Designing a minibinder against ribosomal protein L6

The target was ribosomal protein L6 from the Chlorella clade.

Target sequence: MKSKLHHHLFQIPDMVTIEKKNHLLQFSGPLGHTYFNLNKMDPKGLGGISVNQEKNQLELLSSSKSFFGLFKKLIENKIIGVTRGFLVYLKIVGIGYRASLDNDNLLIKLGYSHDLIYRIPSSIKLFLLDPTVICIFGIDKNQTTQIAAKIRNLRRPSPYKGKGIRLVNEQILLKQGKKK

Starting binder sequence: MKKLTKEEREKRIEKVADEYAKIFFAILKEFLGKKFPYTEEEIKEWAKEEVKEQVEFLEKQDQ

Computed backbone of the complex, before any changes:
Amino acid sequence: MKSKLHHHLFQIPDMVTIEKKNHLLQFSGPLGHTYFNLNKMDPKGLGGISVNQEKNQLELLSSSKSFFGLFKKLIENKIIGVTRGFLVYLKIVGIGYRASLDNDNLLIKLGYSHDLIYRIPSSIKLFLLDPTVICIFGIDKNQTTQIAAKIRNLRRPSPYKGKGIRLVNEQILLKQGKKK
Amino acid sequence: MKKLTKEEREKRIEKVADEYAKIFFAILKEFLGKKFPYTEEEIKEWAKEEVKEQVEFLEKQDQ
Repeated sequence: MKSKLHHHLFQIPDMVTIEKKNHLLQFSGPLGHTYFNLNKMDPKGLGGISVNQEKNQLELLSSSKSFFGLFKKLIENKIIGVTRGFLVYLKIVGIGYRASLDNDNLLIKLGYSHDLIYRIPSSIKLFLLDPTVICIFGIDKNQTTQIAAKIRNLRRPSPYKGKGIRLVNEQILLKQGKKK
Repeated sequence: MKKLTKEEREKRIEKVADEYAKIFFAILKEFLGKKFPYTEEEIKEWAKEEVKEQVEFLEKQDQ
């Protein structure tokens, strides 16, 4: 009985370089560099990864459907990260709630007795459009989303309305009107 | 409760995507400078993708 072999061929963008050296798969683009450690990410050797520099293509093969799906997404995210980056846009809601920057520290007033302080990693660009709008930008999707989640969790609002820090996109899903 | 129409939801998605596109543009221009390789249309498409992905994620959490 033949097992199904999953296959995907990535066309590498002109501005991206992908190199496989030993156990490292390195991605380089206009926004910077990032990598996988294949010994950590694929310890069982479930994936066949080859880079064709002449055709500017990366080939992913695996007989494991779950590994194939996971690794395909991870590769996509690395390419996006070094070319476009990832952006998370947070809104602070509440009277007197606001944020400010002090060097590498995000200072947030959320109605607690003391200011909350969050140290910004050097790999992330965080800036304020105004004291209630926090923008988080980075080349690593996981790090960017984790930092956004940590900041959001400093004070989470109710699902419908409330004071706290929410994703801007939550406003798209807000139910119109008030309860009667 | 009054529910959001498909037209109202799409209008909100488009409005938020426009805001994201401006931010993407500003950040990428700062990073890439004079060698900025992207068109405004490309960036608007990326912003729309990000907004739709985040909305889908939020909808799954709400169910």

Nothing here was measured; every structure and outcome is a computed prediction.

Step 1. F31D in the binder's first helix, together with E50M in its second, was predicted to destabilize the complex severely. Phe31 had rested against the target's Leu31, Lys125 and Phe137, while Glu50 had only grazed target Phe86 and Leu87. The variant could not be placed reliably on the target. A carboxylate in that largely nonpolar site was a plausible cause, though the two replacements were not separated. The starting design was kept.

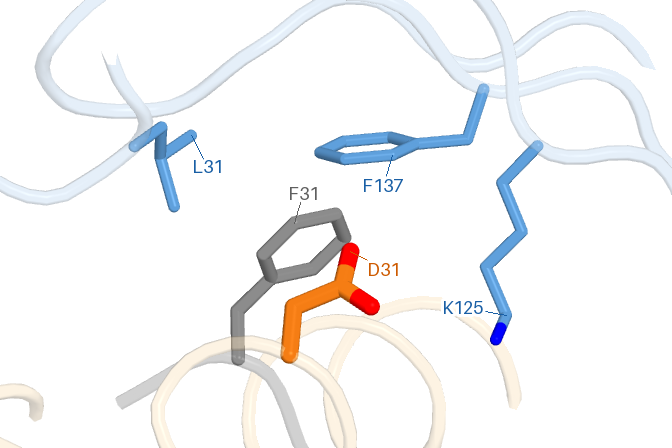
Binder F31D, with the old side chain in gray, the new one in orange, and target Leu31, Lys125 and Phe137 in blue. Throughout, dashed lines are the polar contacts of just the one model drawn; only those that persist from model to model count as bonds in the text.

Step 2. With F31I alone, the modelled interface improved. The isoleucine kept the contact with target Leu31 but not those the ring had made with Lys125 and Phe137, so added contact did not explain the gain. A compact aliphatic side chain may simply have fitted this end of the first helix more comfortably. This became the best design so far.

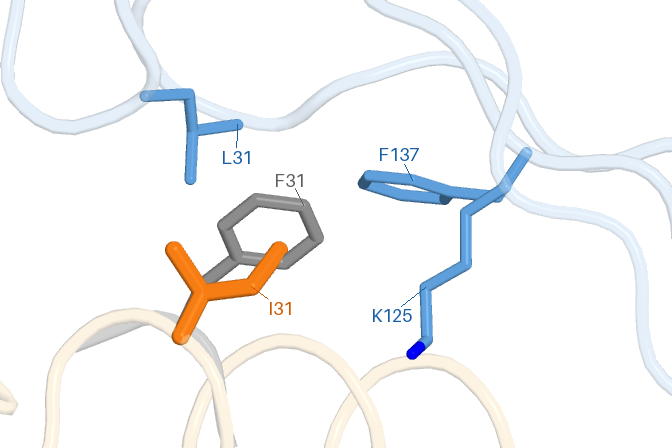
Binder F31I beside target Leu31, Lys125 and Phe137.

Step 3. M1H at the binder's N-terminus and E53P in its second helix were expected to hurt. Position 1 met the target only lightly in either form, but Glu53 had formed salt bridges with target Lys73 and Lys141, and proline made neither. Binder Ile13 and Val16 also came away from target Ile172. Proline lacks the amide hydrogen a helix needs, so distortion may have compounded the lost charge pairing. Neither replacement was kept.

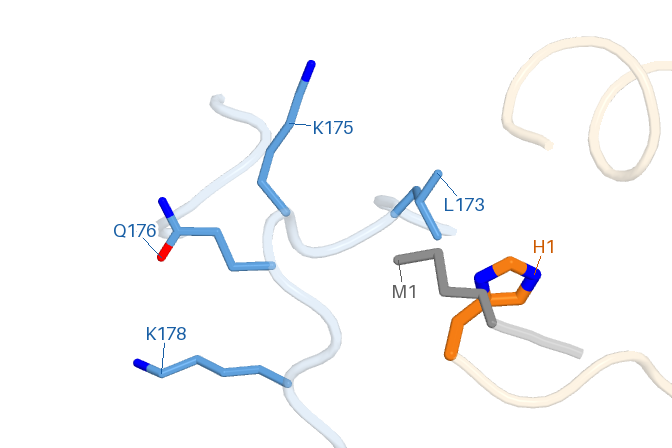
Binder M1H with target Leu173, Lys175, Gln176 and Lys178.

Step 4. E50V and E59A, both in the second helix, made the modelled interface deteriorate. Glu59 had lain against target Leu173, which alanine scarcely reached, and Val50 exchanged a glancing contact with target Phe86 and Leu87 for one with Arg84. Some contacts appeared elsewhere, but the salt bridges from binder Glu49 to target Arg84 and binder Glu53 to target Lys73 broke. Removing two acids opposite a basic surface was probably unfavorable, and the pair was dropped.

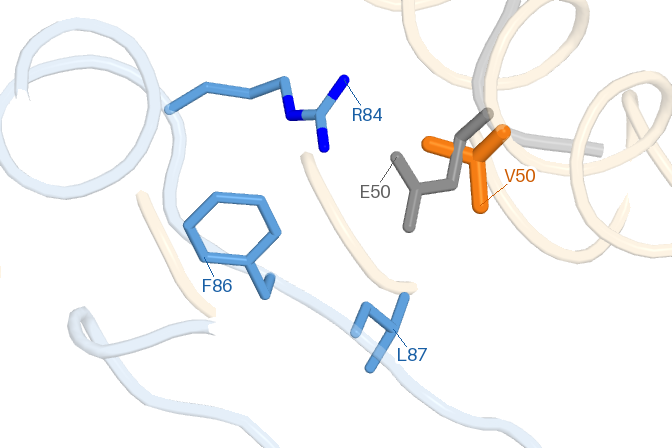
Binder E50V near target Arg84, Phe86 and Leu87.

Step 5. A26M and L28Y, in the first helix, were predicted to stabilize the complex. Ala26 had had no consistent partner, whereas methionine reached target Phe127. Tyr28 preserved the leucine's contact with target Leu31, and also lay against Arg84 and hydrogen-bonded to its backbone. Both larger side chains thus extended the interface, and either could have supplied the benefit. Both were carried forward alongside Ile31.

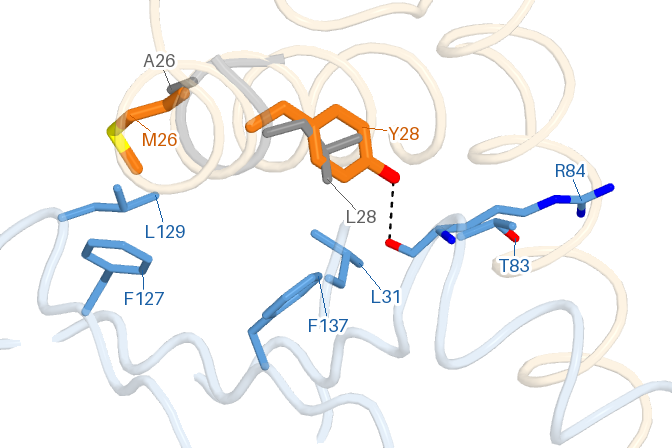
Binder L28Y and A26M with target Leu31, Arg84, Phe127 and their neighbors.

Step 6. The second-helix replacements V51Y and V55I were expected to hurt. Val51 had been marginal to the interface, and tyrosine there found a hydrogen bond to the backbone of target Val168. However, Val55 had sat snugly against target Asn169, Ile172 and Leu173, while isoleucine only skimmed that region. Binder Ile13 and Val16 lost target Ile172, and binder Arg12 lost its bond to the target's Leu174 backbone. The added bulk may have displaced this target segment, so both valines stayed.

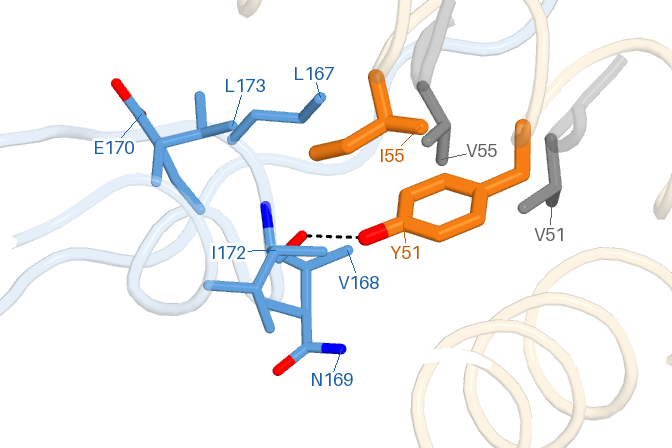
Binder V55I and V51Y with target Val168, Asn169, Ile172 and Leu173.

Step 7. When Y28R and E30P entered the first helix, the modelled interface deteriorated sharply. Arg28 still bonded to the backbone of target Arg84, but traded contact with target Leu31 for Phe137. Pro30 gave up the salt bridge from Glu30 to target Lys125. A disrupted helical turn and a positive charge beside the target's arginine were both plausible costs, and the variant was discarded.

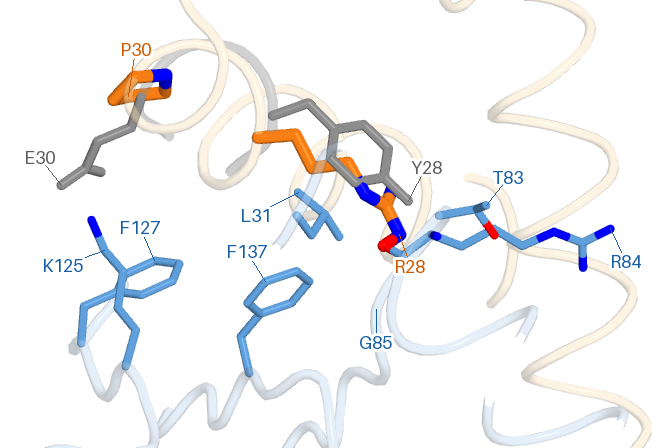
Binder Y28R and E30P among target Leu31, Arg84, Lys125 and Phe137.

Step 8. M1F combined with Y28E was predicted to destabilize the complex. At the N-terminus, phenylalanine touched target Lys175, where methionine had by now been touching both Lys175 and Lys178. Glu28 lay against target Arg84 and Phe137 without forming a salt bridge, and lacked the tyrosine's backbone hydrogen bond and its contact with target Leu31. The site seemed to suit a neutral aromatic better than either charge, although neither charge was tested alone. The best design so far was unchanged.

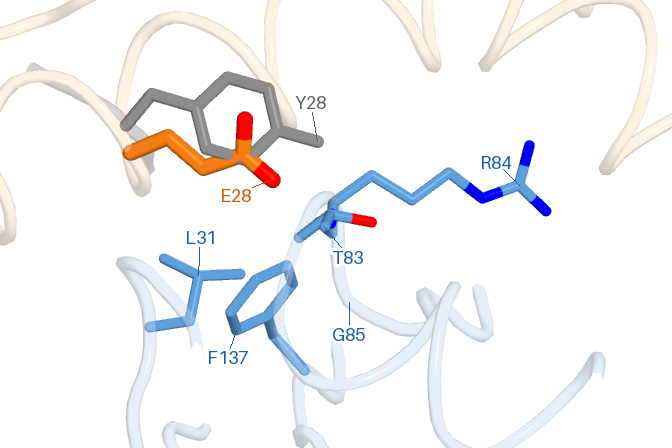
Binder Y28E with target Leu31, Arg84 and Phe137.

Step 9. K2E in the N-terminal loop and I27A in the first helix were expected to help. Lys2 had hovered near target Lys175 and Gln176; glutamate settled against Lys175 and formed a salt bridge, replacing like charges with opposite ones. Ala27 still met target Phe127 and Phe137, suggesting that the helix ran close enough to those rings for a methyl group to suffice. Binder Ile23 lost contact with target Tyr89. Both replacements were carried forward, their separate contributions unknown.

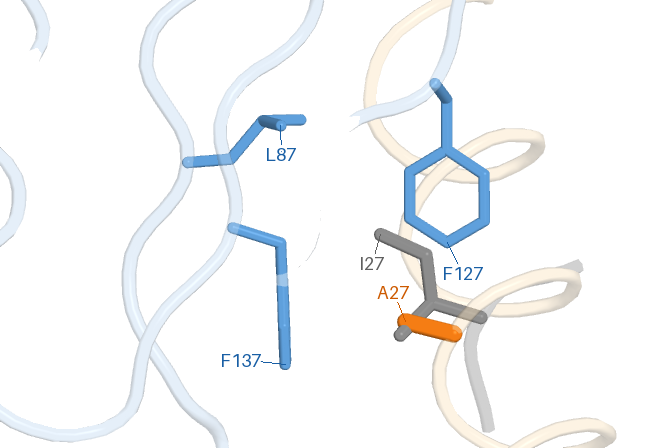
Binder I27A facing target Leu87, Phe127 and Phe137.

Step 10. E50R on its own caused the modelled interface to deteriorate. Arginine made firmer contact with target Phe86 than glutamate had, but binder Glu2 parted from target Lys175, and binder Val55 from target Asn169. With Arg84, Lys73 and Lys141 of the target facing this helix, the charge reversal may have cost more than the packing returned. Glu50 was retained.

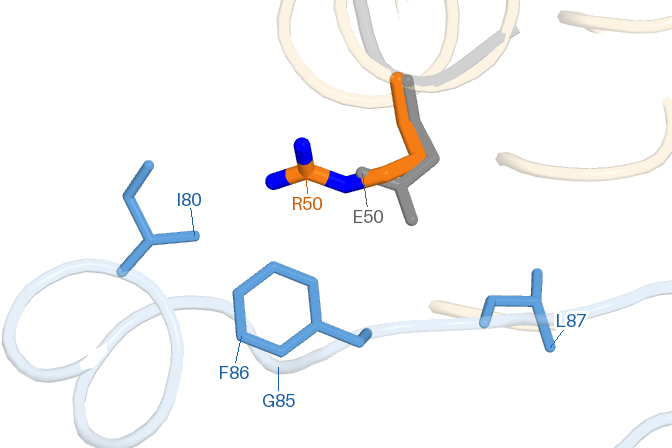
Binder E50R near target Ile80, Gly85, Phe86 and Leu87.

Step 11. E49N and Q54N, in the second helix, were predicted to destabilize the complex greatly. Asn49 could not replace the salt bridge from Glu49 to target Arg84. Gln54 had hydrogen-bonded to both the target's Leu87 backbone and Asn169; asparagine, one methylene shorter, still touched Asn169 but made neither bond. The link from binder Glu2 to target Lys175 also went. Charge at one position and reach at the other probably mattered, and the pair was rejected.

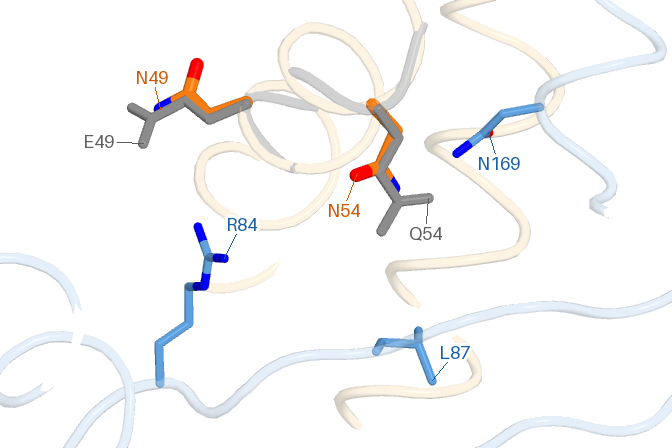
Binder Q54N and E49N with target Arg84, Leu87 and Asn169.

Step 12. The single replacement F24M, in the first helix, was expected to hurt. Phe24 had been seated on target Leu87 and Phe137, while methionine only brushed Arg84 and Leu87. New contacts from binder Ile23 to target Tyr89 and binder Tyr28 to target Phe137 did not compensate. A broad, rigid ring apparently covered this hydrophobic strand surface better than a flexible chain, and Phe24 stayed.

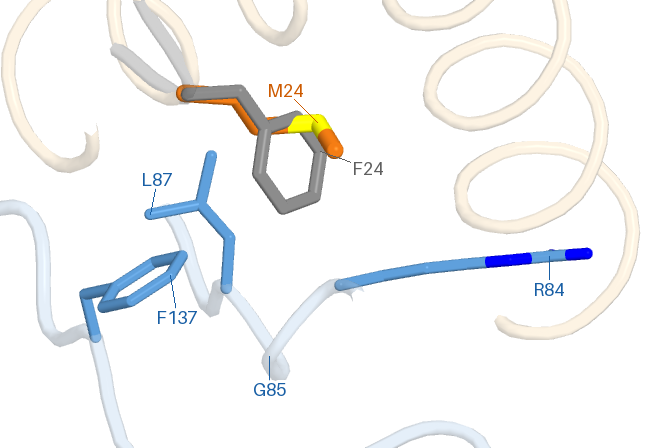
Binder F24M beside target Arg84, Gly85, Leu87 and Phe137.

Step 13. With K3R and E50N, the modelled interface deteriorated. Position 3, in the N-terminal loop, had no lasting target contact before or after. Asn50 actually gained a hydrogen bond to the backbone of target Leu87, so the contacts did not account for the result. Loss of the negative charge was one possibility, consistent with the other variants at position 50. Neither replacement was adopted.

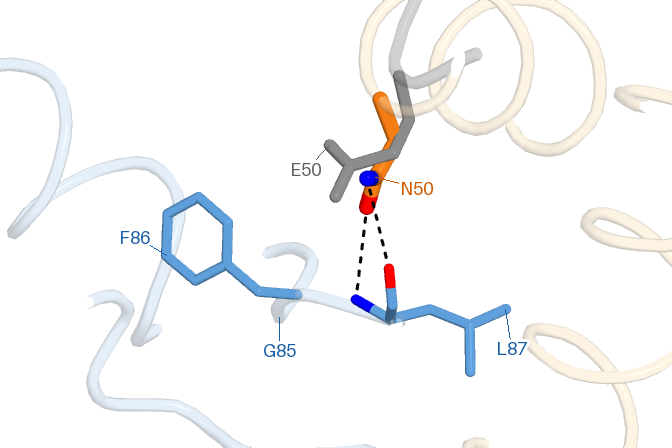
Binder E50N with target Gly85, Phe86 and Leu87.

Step 14. R9I, early in the first helix, left the predicted stability of the complex about the same. Arg9 had grazed target Ile172 and Leu173, and isoleucine grazed only Ile172, as might be expected at the rim of an interface. The salt bridge from binder Glu2 to target Lys175 disappeared without evident penalty, suggesting that it was not essential. The best design so far kept Arg9.

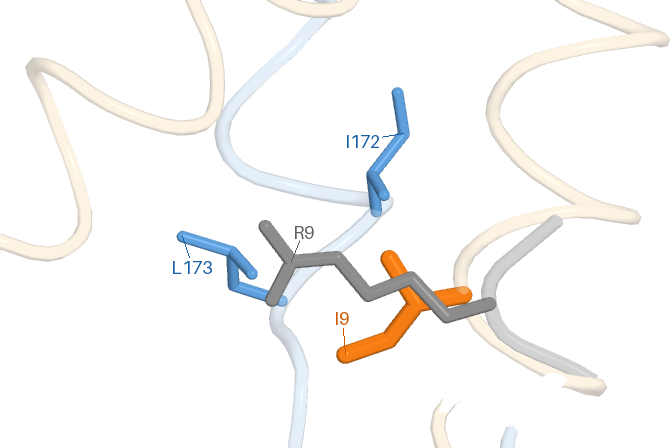
Binder R9I near target Ile172 and Leu173.

Step 15. R9G together with F24L was expected to hurt badly. Gly9 made no persistent contact, while Leu24 retained the phenylalanine's partners, target Leu87 and Phe137. Despite some gains elsewhere, binder Arg12 lost its hydrogen bond to the target's Ile172 backbone, and binder Glu2 left target Lys175. Glycine may have loosened the helix, and leucine may have filled the ring's place less well, but the contacts alone did not explain so large an effect. The variant was set aside.

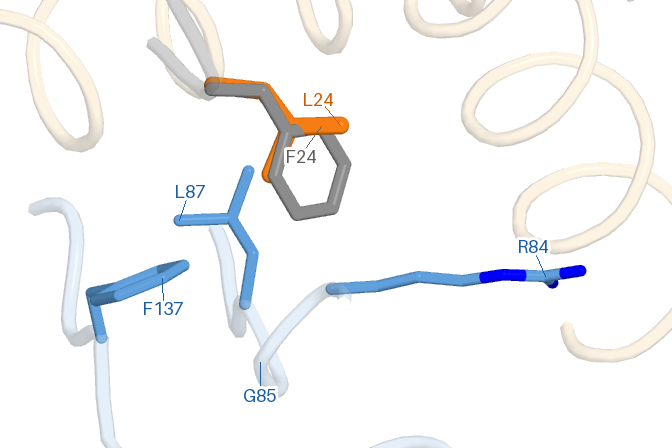
Binder F24L beside target Arg84, Gly85, Leu87 and Phe137.

Step 16. Y20F in the first helix, paired with E50N, was predicted to destabilize the complex. Phe20 stayed on target Leu87 and Tyr89 and added Val168, but without a hydroxyl it could not hydrogen-bond to Asn169. Asn50 this time only skimmed target Phe86 and Leu87. Because E50N had also appeared in an earlier unfavorable pair, the loss could not be pinned on the missing hydroxyl. Tyr20 and Glu50 remained.

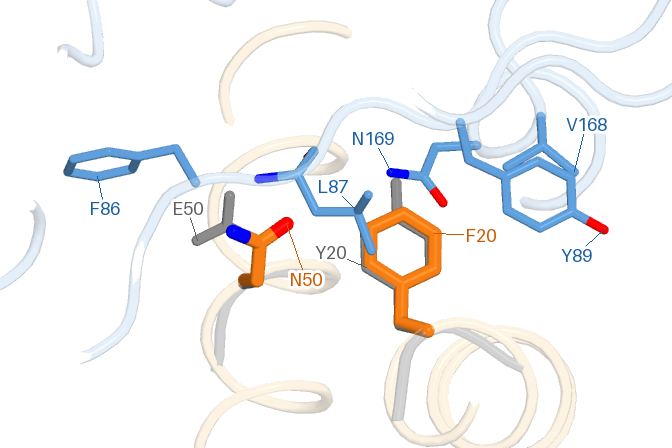
Binder Y20F and E50N with target Phe86, Leu87, Tyr89, Val168 and Asn169.

Step 17. I23R in the first helix and E53A in the second made the modelled interface deteriorate markedly. Ile23 had nestled among target Leu87, Phe127, Leu129 and Cys135. Arginine kept all but Phe127 and hydrogen-bonded to target Tyr89, yet it brought a charge into a nonpolar patch. Ala53 surrendered the salt bridges to target Lys73 and Lys141. Either change could have been costly, and neither was kept.

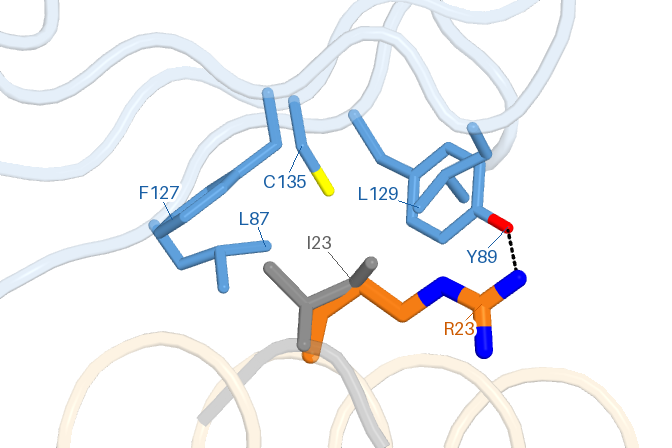
Binder I23R among target Leu87, Tyr89, Phe127, Leu129 and Cys135.

The best design overall came from step 9 and carried K2E, A26M, I27A, L28Y and F31I. Its modelled interface was greatly improved over the start and was predicted with confidence. In that model, binder Ile31 touched target Lys125 and Phe137 as well as Leu31.

Final binder sequence: MEKLTKEEREKRIEKVADEYAKIFFMAYKEILGKKFPYTEEEIKEWAKEEVKEQVEFLEKQDQ

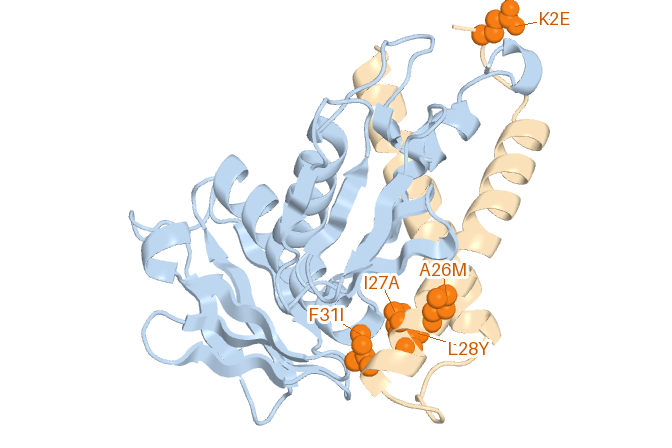
The whole final complex, with the target in pale blue, the binder in pale orange, and side chains that differ from the start as orange spheres.

The predictions favored a first helix with a nonpolar face over the target's Leu31, Leu87, Tyr89, Phe127, Leu129 and Phe137. On the binder, that meant aromatic rings at 20 and 24, isoleucines at 23 and 31, methionine at 26 beside a small residue at 27, and a tyrosine at 28 able to reach the target's Arg84 backbone. Of these, only the preferences at 24 and 31 rested on single replacements.

Around that core, the favored designs answered the target's positive charges with acids: binder Glu30 for target Lys125, Glu49 for Arg84, and Glu53 for Lys73 and Lys141. Binder Glu50 was preferred despite little direct contact, whereas the Glu2 salt bridge appeared dispensable. Binder Gln54 linked the target's Leu87 backbone to Asn169, and binder Arg12, Ile13, Val16 and Val55 held the segment around target Ile172. Mostly on the evidence of paired replacements, the predictions argued against proline or glycine in the helices, charges on the nonpolar face, extra bulk at binder positions 51 and 55, a shorter side chain at 54, and removal of the acids facing the target.